The target is a predicted transcriptional regulator from Eubacteriales.

Target sequence: MEELLLSESEYKLMNIIWDNAPIESGKLVKLCEANLTWKKSTTYTMLKRLCTKNIVTNKDSVVEYVIPREKVQKVESKHLIDRSFGGSLPAFVSAFLGGSKITEGEADELIELIEKYKNNNER

Starting binder: NSNKKFSEKAKKKMYKKSRKALKEEGFGFSEARFWQIGLLYALEEGRNALEELLAAIEVALEAIEKEGESKYVRFLKKSIKLFKEFLKKN

Structure prediction before any mutation:
């Protein structure tokens, strides 16, 4: 399960593979150059990592995925919300909005929402 | 029983609509992925979790809307509409 927790770079590569597989590895390299600005060596290094994790295969220069997108996404979502937010969706929303410029009072309101959900969940 | 699980087809459709809304409002890859993680969690946990997420974003919108228009305000408005339509249909 930990092997299905992809880095940002691995996830970007997998998006291209999920959308285009089965795909010849040279063509995959060109897509990664065009879409990610990756050097050829970067693409092959990342592809080898994914092969080692049994997430994709590269046989006779044809890349196919073993693990579908939905499985990776489900594992990732469960892991992050449970481990980083204790299963709290209000805490998750507060973290998402950390990129906005909300006031201290608005942050307090979100904290109160989190407290309400915590109490309801403990019932 | 009160916590209805959604079909895979419905979850996939909602996930795609939300991703489109994030892209339309100018969220970058990392921010969009982060939101989609929480959305998918709620979709997988079922109706109660999605209603909880909806309630959280309704409170959040009220808090940030007074700061004026932003991509977060526009996205939360779109998300609330998408969530309500989804919950009514499913």

Every structure and binding outcome here is computed, and none has been measured.

## W35F/K66E

The binder's Trp35, on helix 2, lies against the target's Phe92 and Phe96, while Lys66, on helix 3, forms a salt bridge with the target's Glu106. Judged against the starting design, our first running best, the W35F/K66E variant's predicted hold is looser. The smaller ring reaches only Phe96, and Glu66 finds no steady partner. Lost aromatic contact and the reversed charge could both contribute.

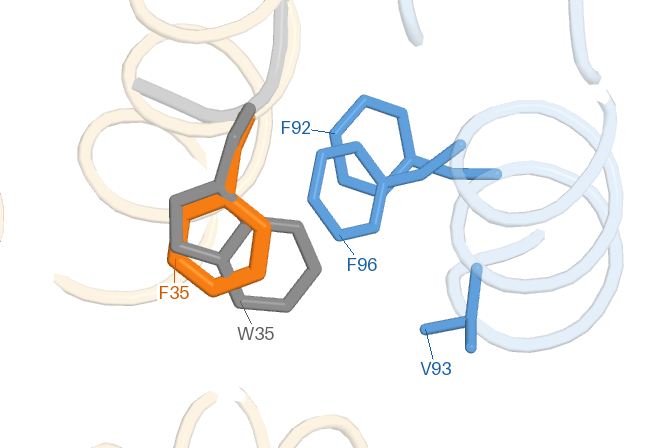
W35F beside the target's Phe92 and Phe96, with the old side chain gray, the new one orange and target residues blue. The close-ups each come from a single predicted structure, whose polar contacts are dashed; the discussion ignores those that don't recur across predictions.

## E62K/Y72K

The binder's Glu62, on helix 3, has no steady contact, and Tyr72, on helix 4, rests on the target's Phe96, Leu97, Gly99 and Ser100. E62K/Y72K leaves the binder plainly stronger in the prediction and becomes the running best. Lys72 hydrogen-bonds to the backbone of Phe96, and the binder's Ala60 now meets Leu97. A target helix ends here, and its exposed carbonyls may suit an amine better than a ring. Lys62 has no steady partner, though its charge could also help.

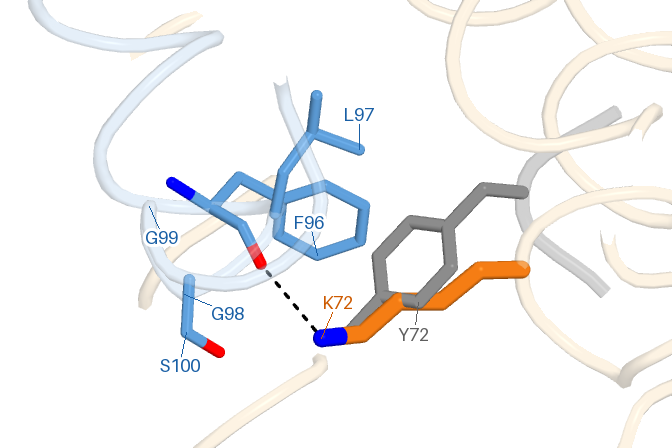
Y72K beside the target's Phe96 through Ser100.

## V59L/K72E

Val59, on the binder's helix 3, touches the target's Leu110, and Lys72 has its bond to the Phe96 backbone. Carrying V59L/K72E, the binder is predicted to underperform the running best. Leu59 adds contact with the target's Ile114, and Glu72 lies against Leu97 and forms a salt bridge with Lys101. However, the backbone bond goes, as does Ala60's contact with Leu97. Those losses may outweigh the gains, although the bulkier leucine could also be responsible.

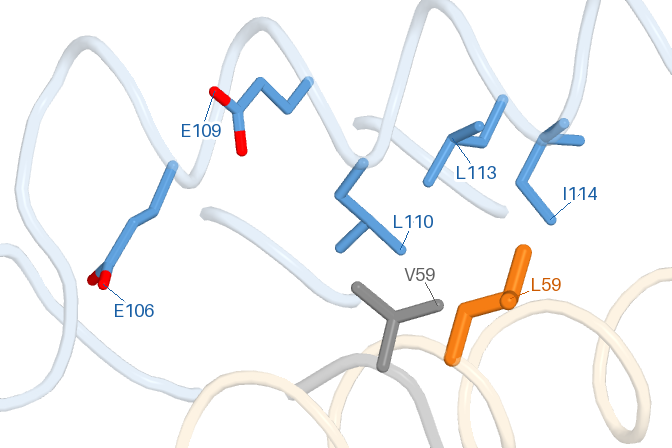
V59L near the target's Leu110, Leu113 and Ile114.

## Y41E/L76F

Tyr41, on the binder's helix 2, nestles among the target's Ser77, Lys78, Ile81 and Leu89 and hydrogen-bonds to Asp82. The binder's Leu76, on helix 4, only grazes Phe96 and Leu97. Against the running best, the Y41E/L76F variant's predicted hold is far looser, and no reliable complex emerges. Glutamate would remove the ring and put a negative charge near Asp82, a plausible cause, though the larger residue at 76 is not cleared.

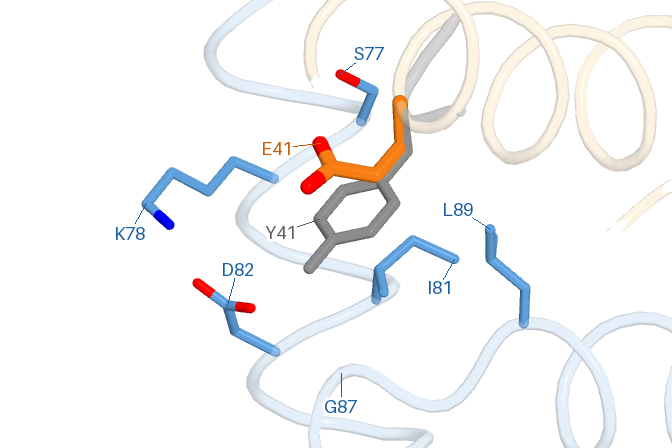
Y41E among the target's Ser77, Lys78, Ile81, Asp82 and Leu89.

## E67Q/K88A

Neither Glu67, on the binder's helix 3, nor Lys88, on helix 4, has a steady target contact. E67Q/K88A leaves predicted binding about equal, so the running best stays. Gln67 leans on the target's Lys101 and hydrogen-bonds to its backbone, Lys72 gains a bond to the Gly98 backbone, and Ala88 touches nothing. The new bonds bring no evident gain, perhaps because water competes for this loop.

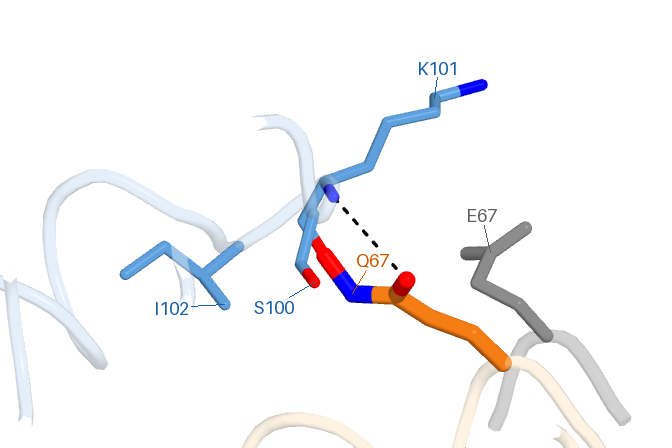
E67Q beside the target's Ser100, Lys101 and Ile102.

## A60L/A63V

On the binder's helix 3, Ala60 touches the target's Leu97, while Ala63 has no steady partner. With A60L/A63V, the binder roughly matches the running best in predicted binding, and the pair is not kept. Leu60 spreads across the target's Val93, Ser94, Leu97 and Leu110, while Val63 still makes no lasting contact. There seems to be room here, but filling it brings no clear benefit.

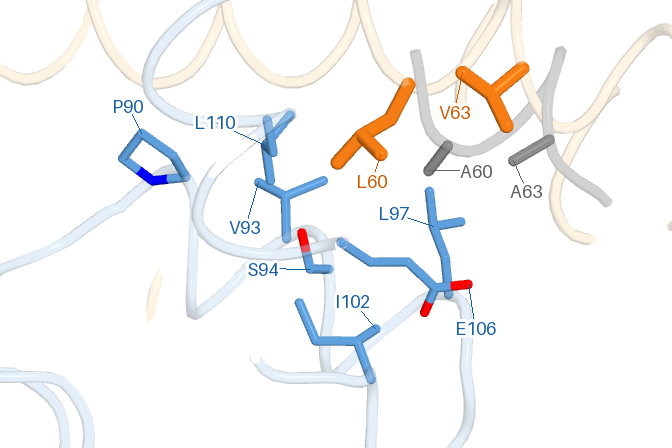
A60L and A63V facing the target's Val93, Ser94, Leu97 and Leu110.

## F34Y/A56F

The binder's Phe34, on helix 2, sits in a pocket formed by the target's Leu80, Phe85, Phe92, Ala95 and Phe96. Ala56, on helix 3, lies against the target's Pro90 and Val93. Compared with the running best, F34Y/A56F has a much looser modelled hold, with no dependable placement on the target. A hydroxyl in that greasy pocket could be costly, and so could a ring in the space an alanine fills.

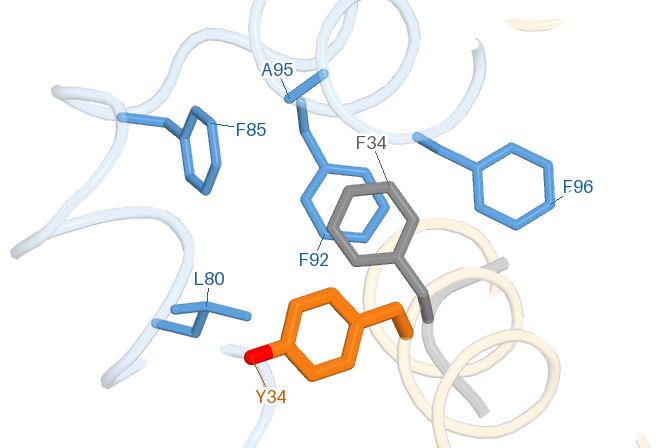
F34Y among the target's Leu80, Phe85, Phe92, Ala95 and Phe96.

## R33F/A56P

Arg33, on the binder's helix 2, hydrogen-bonds to the backbone of the target's Leu6, lies along Tyr11 and forms a salt bridge with Glu76. Ala56 touches Pro90 and Val93. R33F/A56P leaves a far weaker predicted binder, whose position is uncertain. Phenylalanine can make neither of the arginine's polar interactions, and proline is likely to disrupt helix 3, so either might suffice.

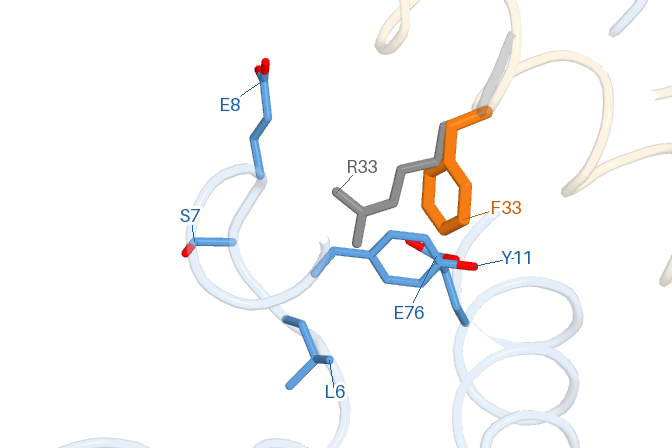
R33F, laid onto the earlier design's pose, near the target's Leu6, Tyr11 and Glu76.

## F34M/Y41F

The binder's Phe34 fills the pocket between the target's Leu80 and Phe96, and Tyr41 lies on Ile81 and its neighbors while bonding to Asp82. Bearing F34M/Y41F, the binder is predicted to fall far short of the running best, and no convincing complex forms. Both mutations look mild, but methionine gives up a rigid, flat ring and phenylalanine gives up the hydroxyl. Their effects cannot be separated.

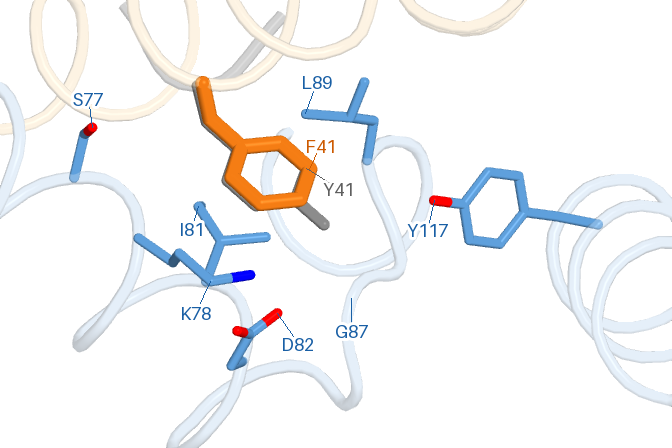
Y41F near the target's Ile81, Asp82 and Leu89.

## F29L/A42I

On the binder's helix 2, Phe29 rests against the target's Glu8, Tyr11 and Lys12, while Ala42 just brushes Leu89. The F29L/A42I variant's computed hold is far looser than the running best's, and its docking is unresolved. Leucine may cover that stretch of target helix less well than a ring, and the branched isoleucine could crowd the binder's own helices.

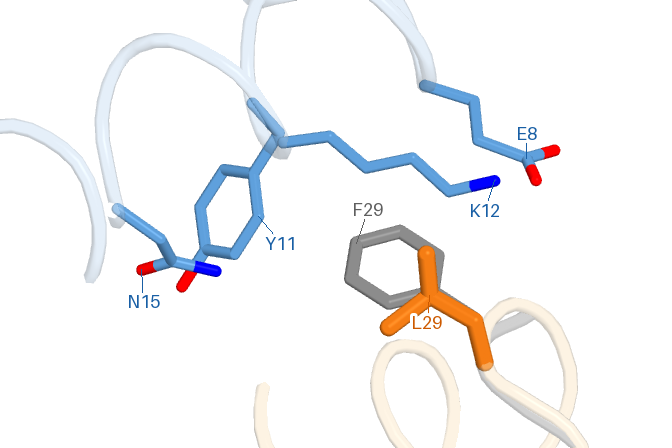
F29L, laid onto the earlier design's pose, beside the target's Glu8, Tyr11 and Lys12.

## Y15F/Y41F

Tyr15, on the binder's helix 1, hydrogen-bonds to the target's Gln73, as Tyr41 does to Asp82. Y15F/Y41F leaves the binder much weaker in the prediction. This time the contacts can be read: Phe41 keeps the tyrosine's packing but loses the Asp82 bond, and Phe15 hardly reaches Gln73. The binder's Lys12 also loses its packing against the target's Glu70. Since only hydroxyls were removed, at least one of them appears to matter greatly.

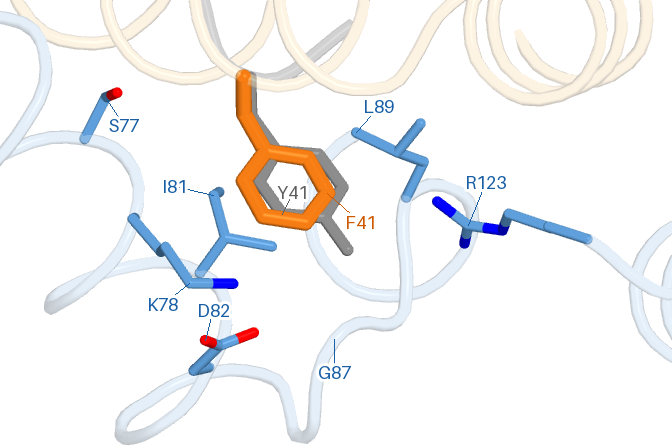
Y41F beside the target's Ser77, Lys78, Ile81, Asp82 and Leu89.

## Y41F/A56K

The binder's Tyr41 bonds to the target's Asp82, and Ala56 sits close against Pro90 and Val93. With Y41F/A56K, the binder is expected to underperform the running best by a wide margin, and it cannot be placed with confidence. The missing hydroxyl is again a suspect, but a long, charged lysine would also fit poorly against that nonpolar patch.

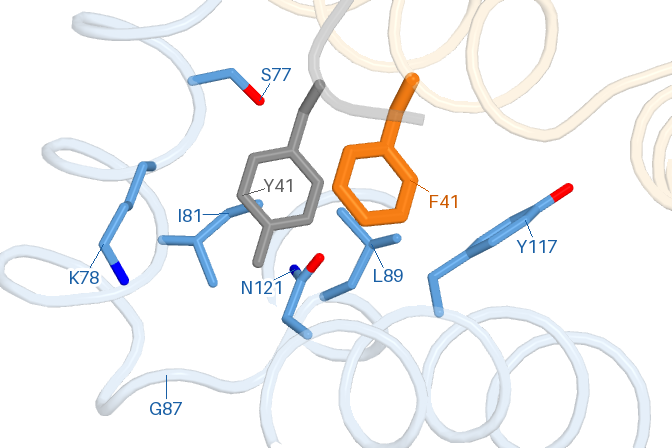
Y41F near the target's Lys78, Ile81 and Leu89.

## F29L/E52D

The binder's Phe29 covers the target's Glu8, Tyr11 and Lys12, and Glu52, on helix 3, touches Leu89 and Pro90. Set against the running best, the F29L/E52D variant's predicted grip is far looser, with no trustworthy binding arrangement. F29L has now accompanied a large loss with different partners, which suggests the ring matters. Still, aspartate has less reach than glutamate and is less suited to a helix.

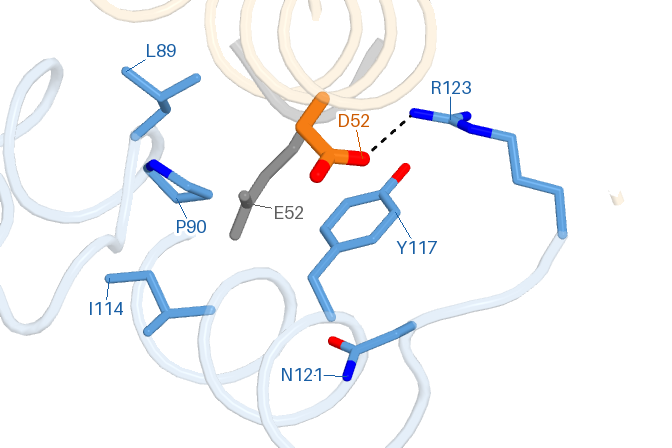
E52D near the target's Leu89, Pro90 and Tyr117.

## E44K/F75W

Glu44, on the binder's helix 2, lies against the target's Lys74 and forms a salt bridge with it. Phe75, on helix 4, touches the target's Phe96. E44K/F75W leaves predicted binding far weaker and the complex poorly defined. Lys44 would turn attraction into repulsion at Lys74, which already has the binder's Lys11 nearby, and tryptophan may be too large beside Phe96.

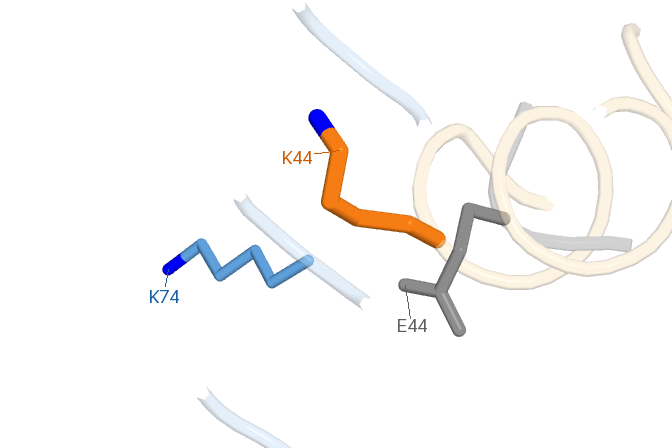
E44K beside the target's Lys74.

## F34I/A42M

The binder's Phe34 occupies the pocket lined by the target's Phe85, Phe92 and Phe96, and Ala42 has only a glancing contact with Leu89. Carrying F34I/A42M, the binder is computed to trail the running best badly, without settling reliably on the target. Tyrosine, methionine and isoleucine at 34 have all come with large losses, consistent with a pocket that wants a plain aromatic ring. Each had a companion mutation, however, and here added bulk at 42 may contribute.

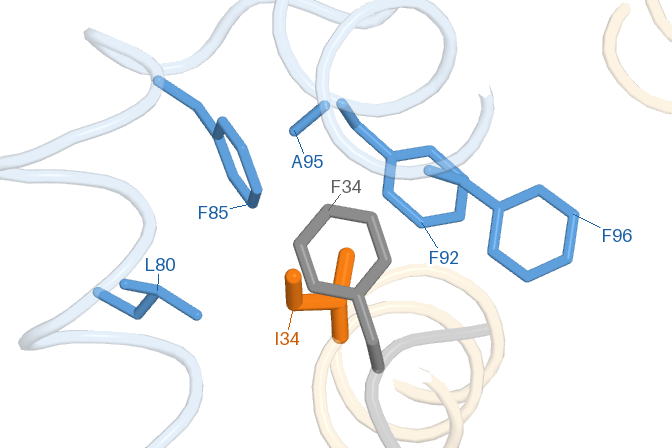
F34I among the target's Leu80, Phe85, Phe92 and Phe96.

## Y15H/K72W

The binder's Tyr15 hydrogen-bonds to the target's Gln73, and Lys72 to the backbone of Phe96. Judged against the running best, the Y15H/K72W variant's predicted hold is far looser. His15 scarcely meets Gln73, while Trp72 covers the same residues as the original tyrosine and loses the backbone bond. The binder's Glu52 and Ala60 also part from Leu89 and Leu97, respectively. This fits a preference for the tyrosine's reach at 15 and an amine at 72, without showing which counts more.

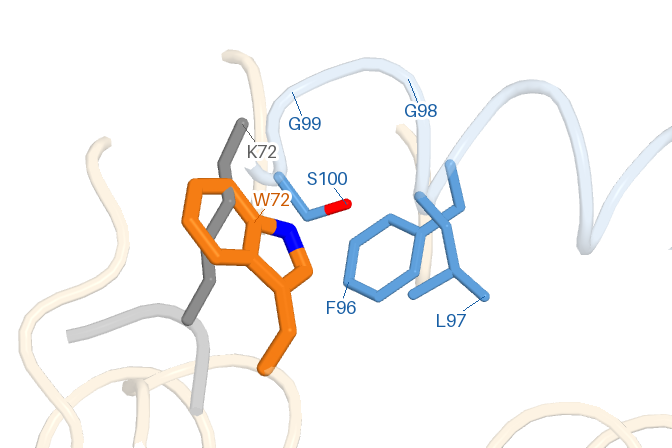
K72W against the target's Phe96, Leu97, Gly99 and Ser100.

## I37R/E67Q

Ile37, on the binder's helix 2, touches the target's Glu76, Ser77, Leu80 and Ile81, while Glu67 has no steady contact. I37R/E67Q leaves a plainly stronger predicted binder and becomes the running best. Arg37 keeps those contacts except Ile81, and Gln67 again bonds to the backbone of the target's Lys101. E67Q brought no gain alongside K88A, so the arginine is the likelier contributor, though it was never tried alone. Its charge may complement Glu76, but no salt bridge appears, and the contacts do not really explain the gain.

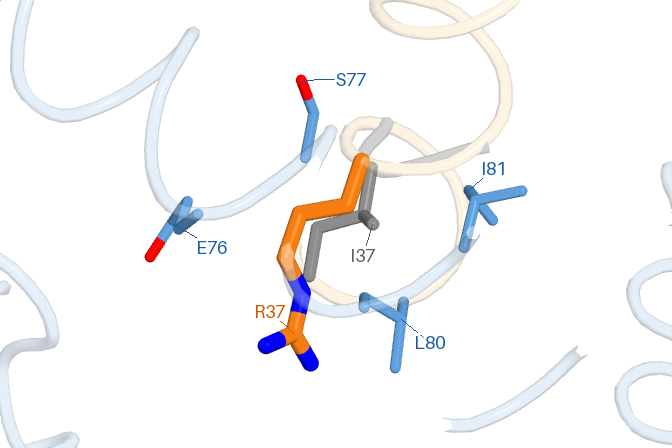
I37R beside the target's Glu76, Ser77, Leu80 and Ile81.

## K17A/K88A

Lys17, on the binder's helix 1, and Lys88, on helix 4, both lack steady target contacts. With K17A/K88A, the binder about matches the running best in predicted binding, and the mutations are not kept. Neither alanine engages the target, as one would expect away from the interface. The salt bridge from the binder's Glu44 to the target's Lys74 drops out without apparent cost.

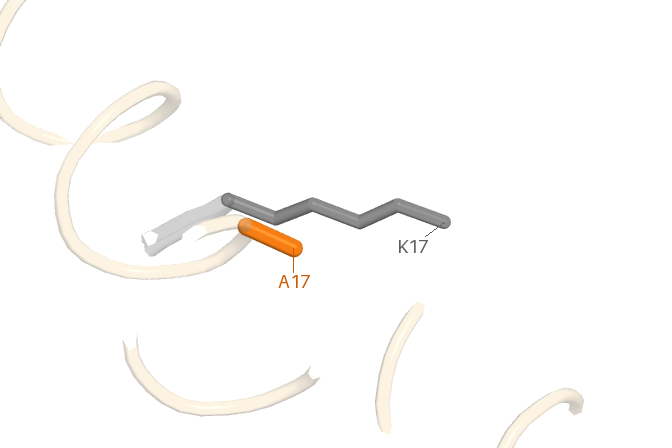
K17A, with no target residue close enough to be drawn.

## What the predictions favor

The best design overall carries I37R/E62K/E67Q/Y72K and is predicted to bind far better than the start, with a confidently modelled interface.

Final binder: NSNKKFSEKAKKKMYKKSRKALKEEGFGFSEARFWQRGLLYALEEGRNALEELLAAIEVALKAIEKQGESKKVRFLKKSIKLFKEFLKKN

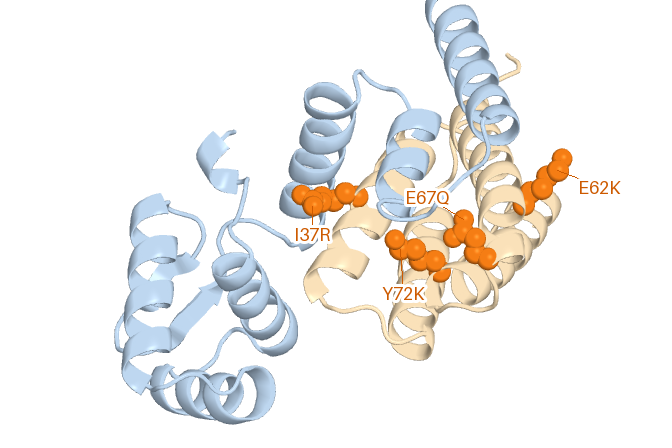
The whole final complex, with the target pale blue, the binder pale orange and side chains that differ from the start as orange spheres.

Because mutations came in pairs, each preference is an inference. The binder's helix 2 carries the heart of the interface. The predictions favor phenylalanine at 34 in the target's aromatic pocket, Trp35 against Phe92 and Phe96, and Phe29 over Tyr11. They favor tyrosines at 41 and 15, whose hydroxyls reach the target's Asp82 and Gln73, and arginines at 33 and 37 near its Glu76.

Along helices 3 and 4, the favored binder keeps a small Ala56 against the target's Pro90 and Val93, and Phe75 against Phe96. In the final model, its Lys62 and Lys66 pair with the target's Glu109 and Glu106, Lys72 bonds to the backbone of Phe96 and Gly98, and Gln67 bonds to that of Lys101. Positions 17, 60, 63 and 88 appear tolerant.

The predictions argue against replacing the helix 2 aromatics, removing the tyrosine hydroxyls, putting bulk or proline at 56, enlarging 42, reversing the charge at 44 or 66, and placing a ring or an acid at 72.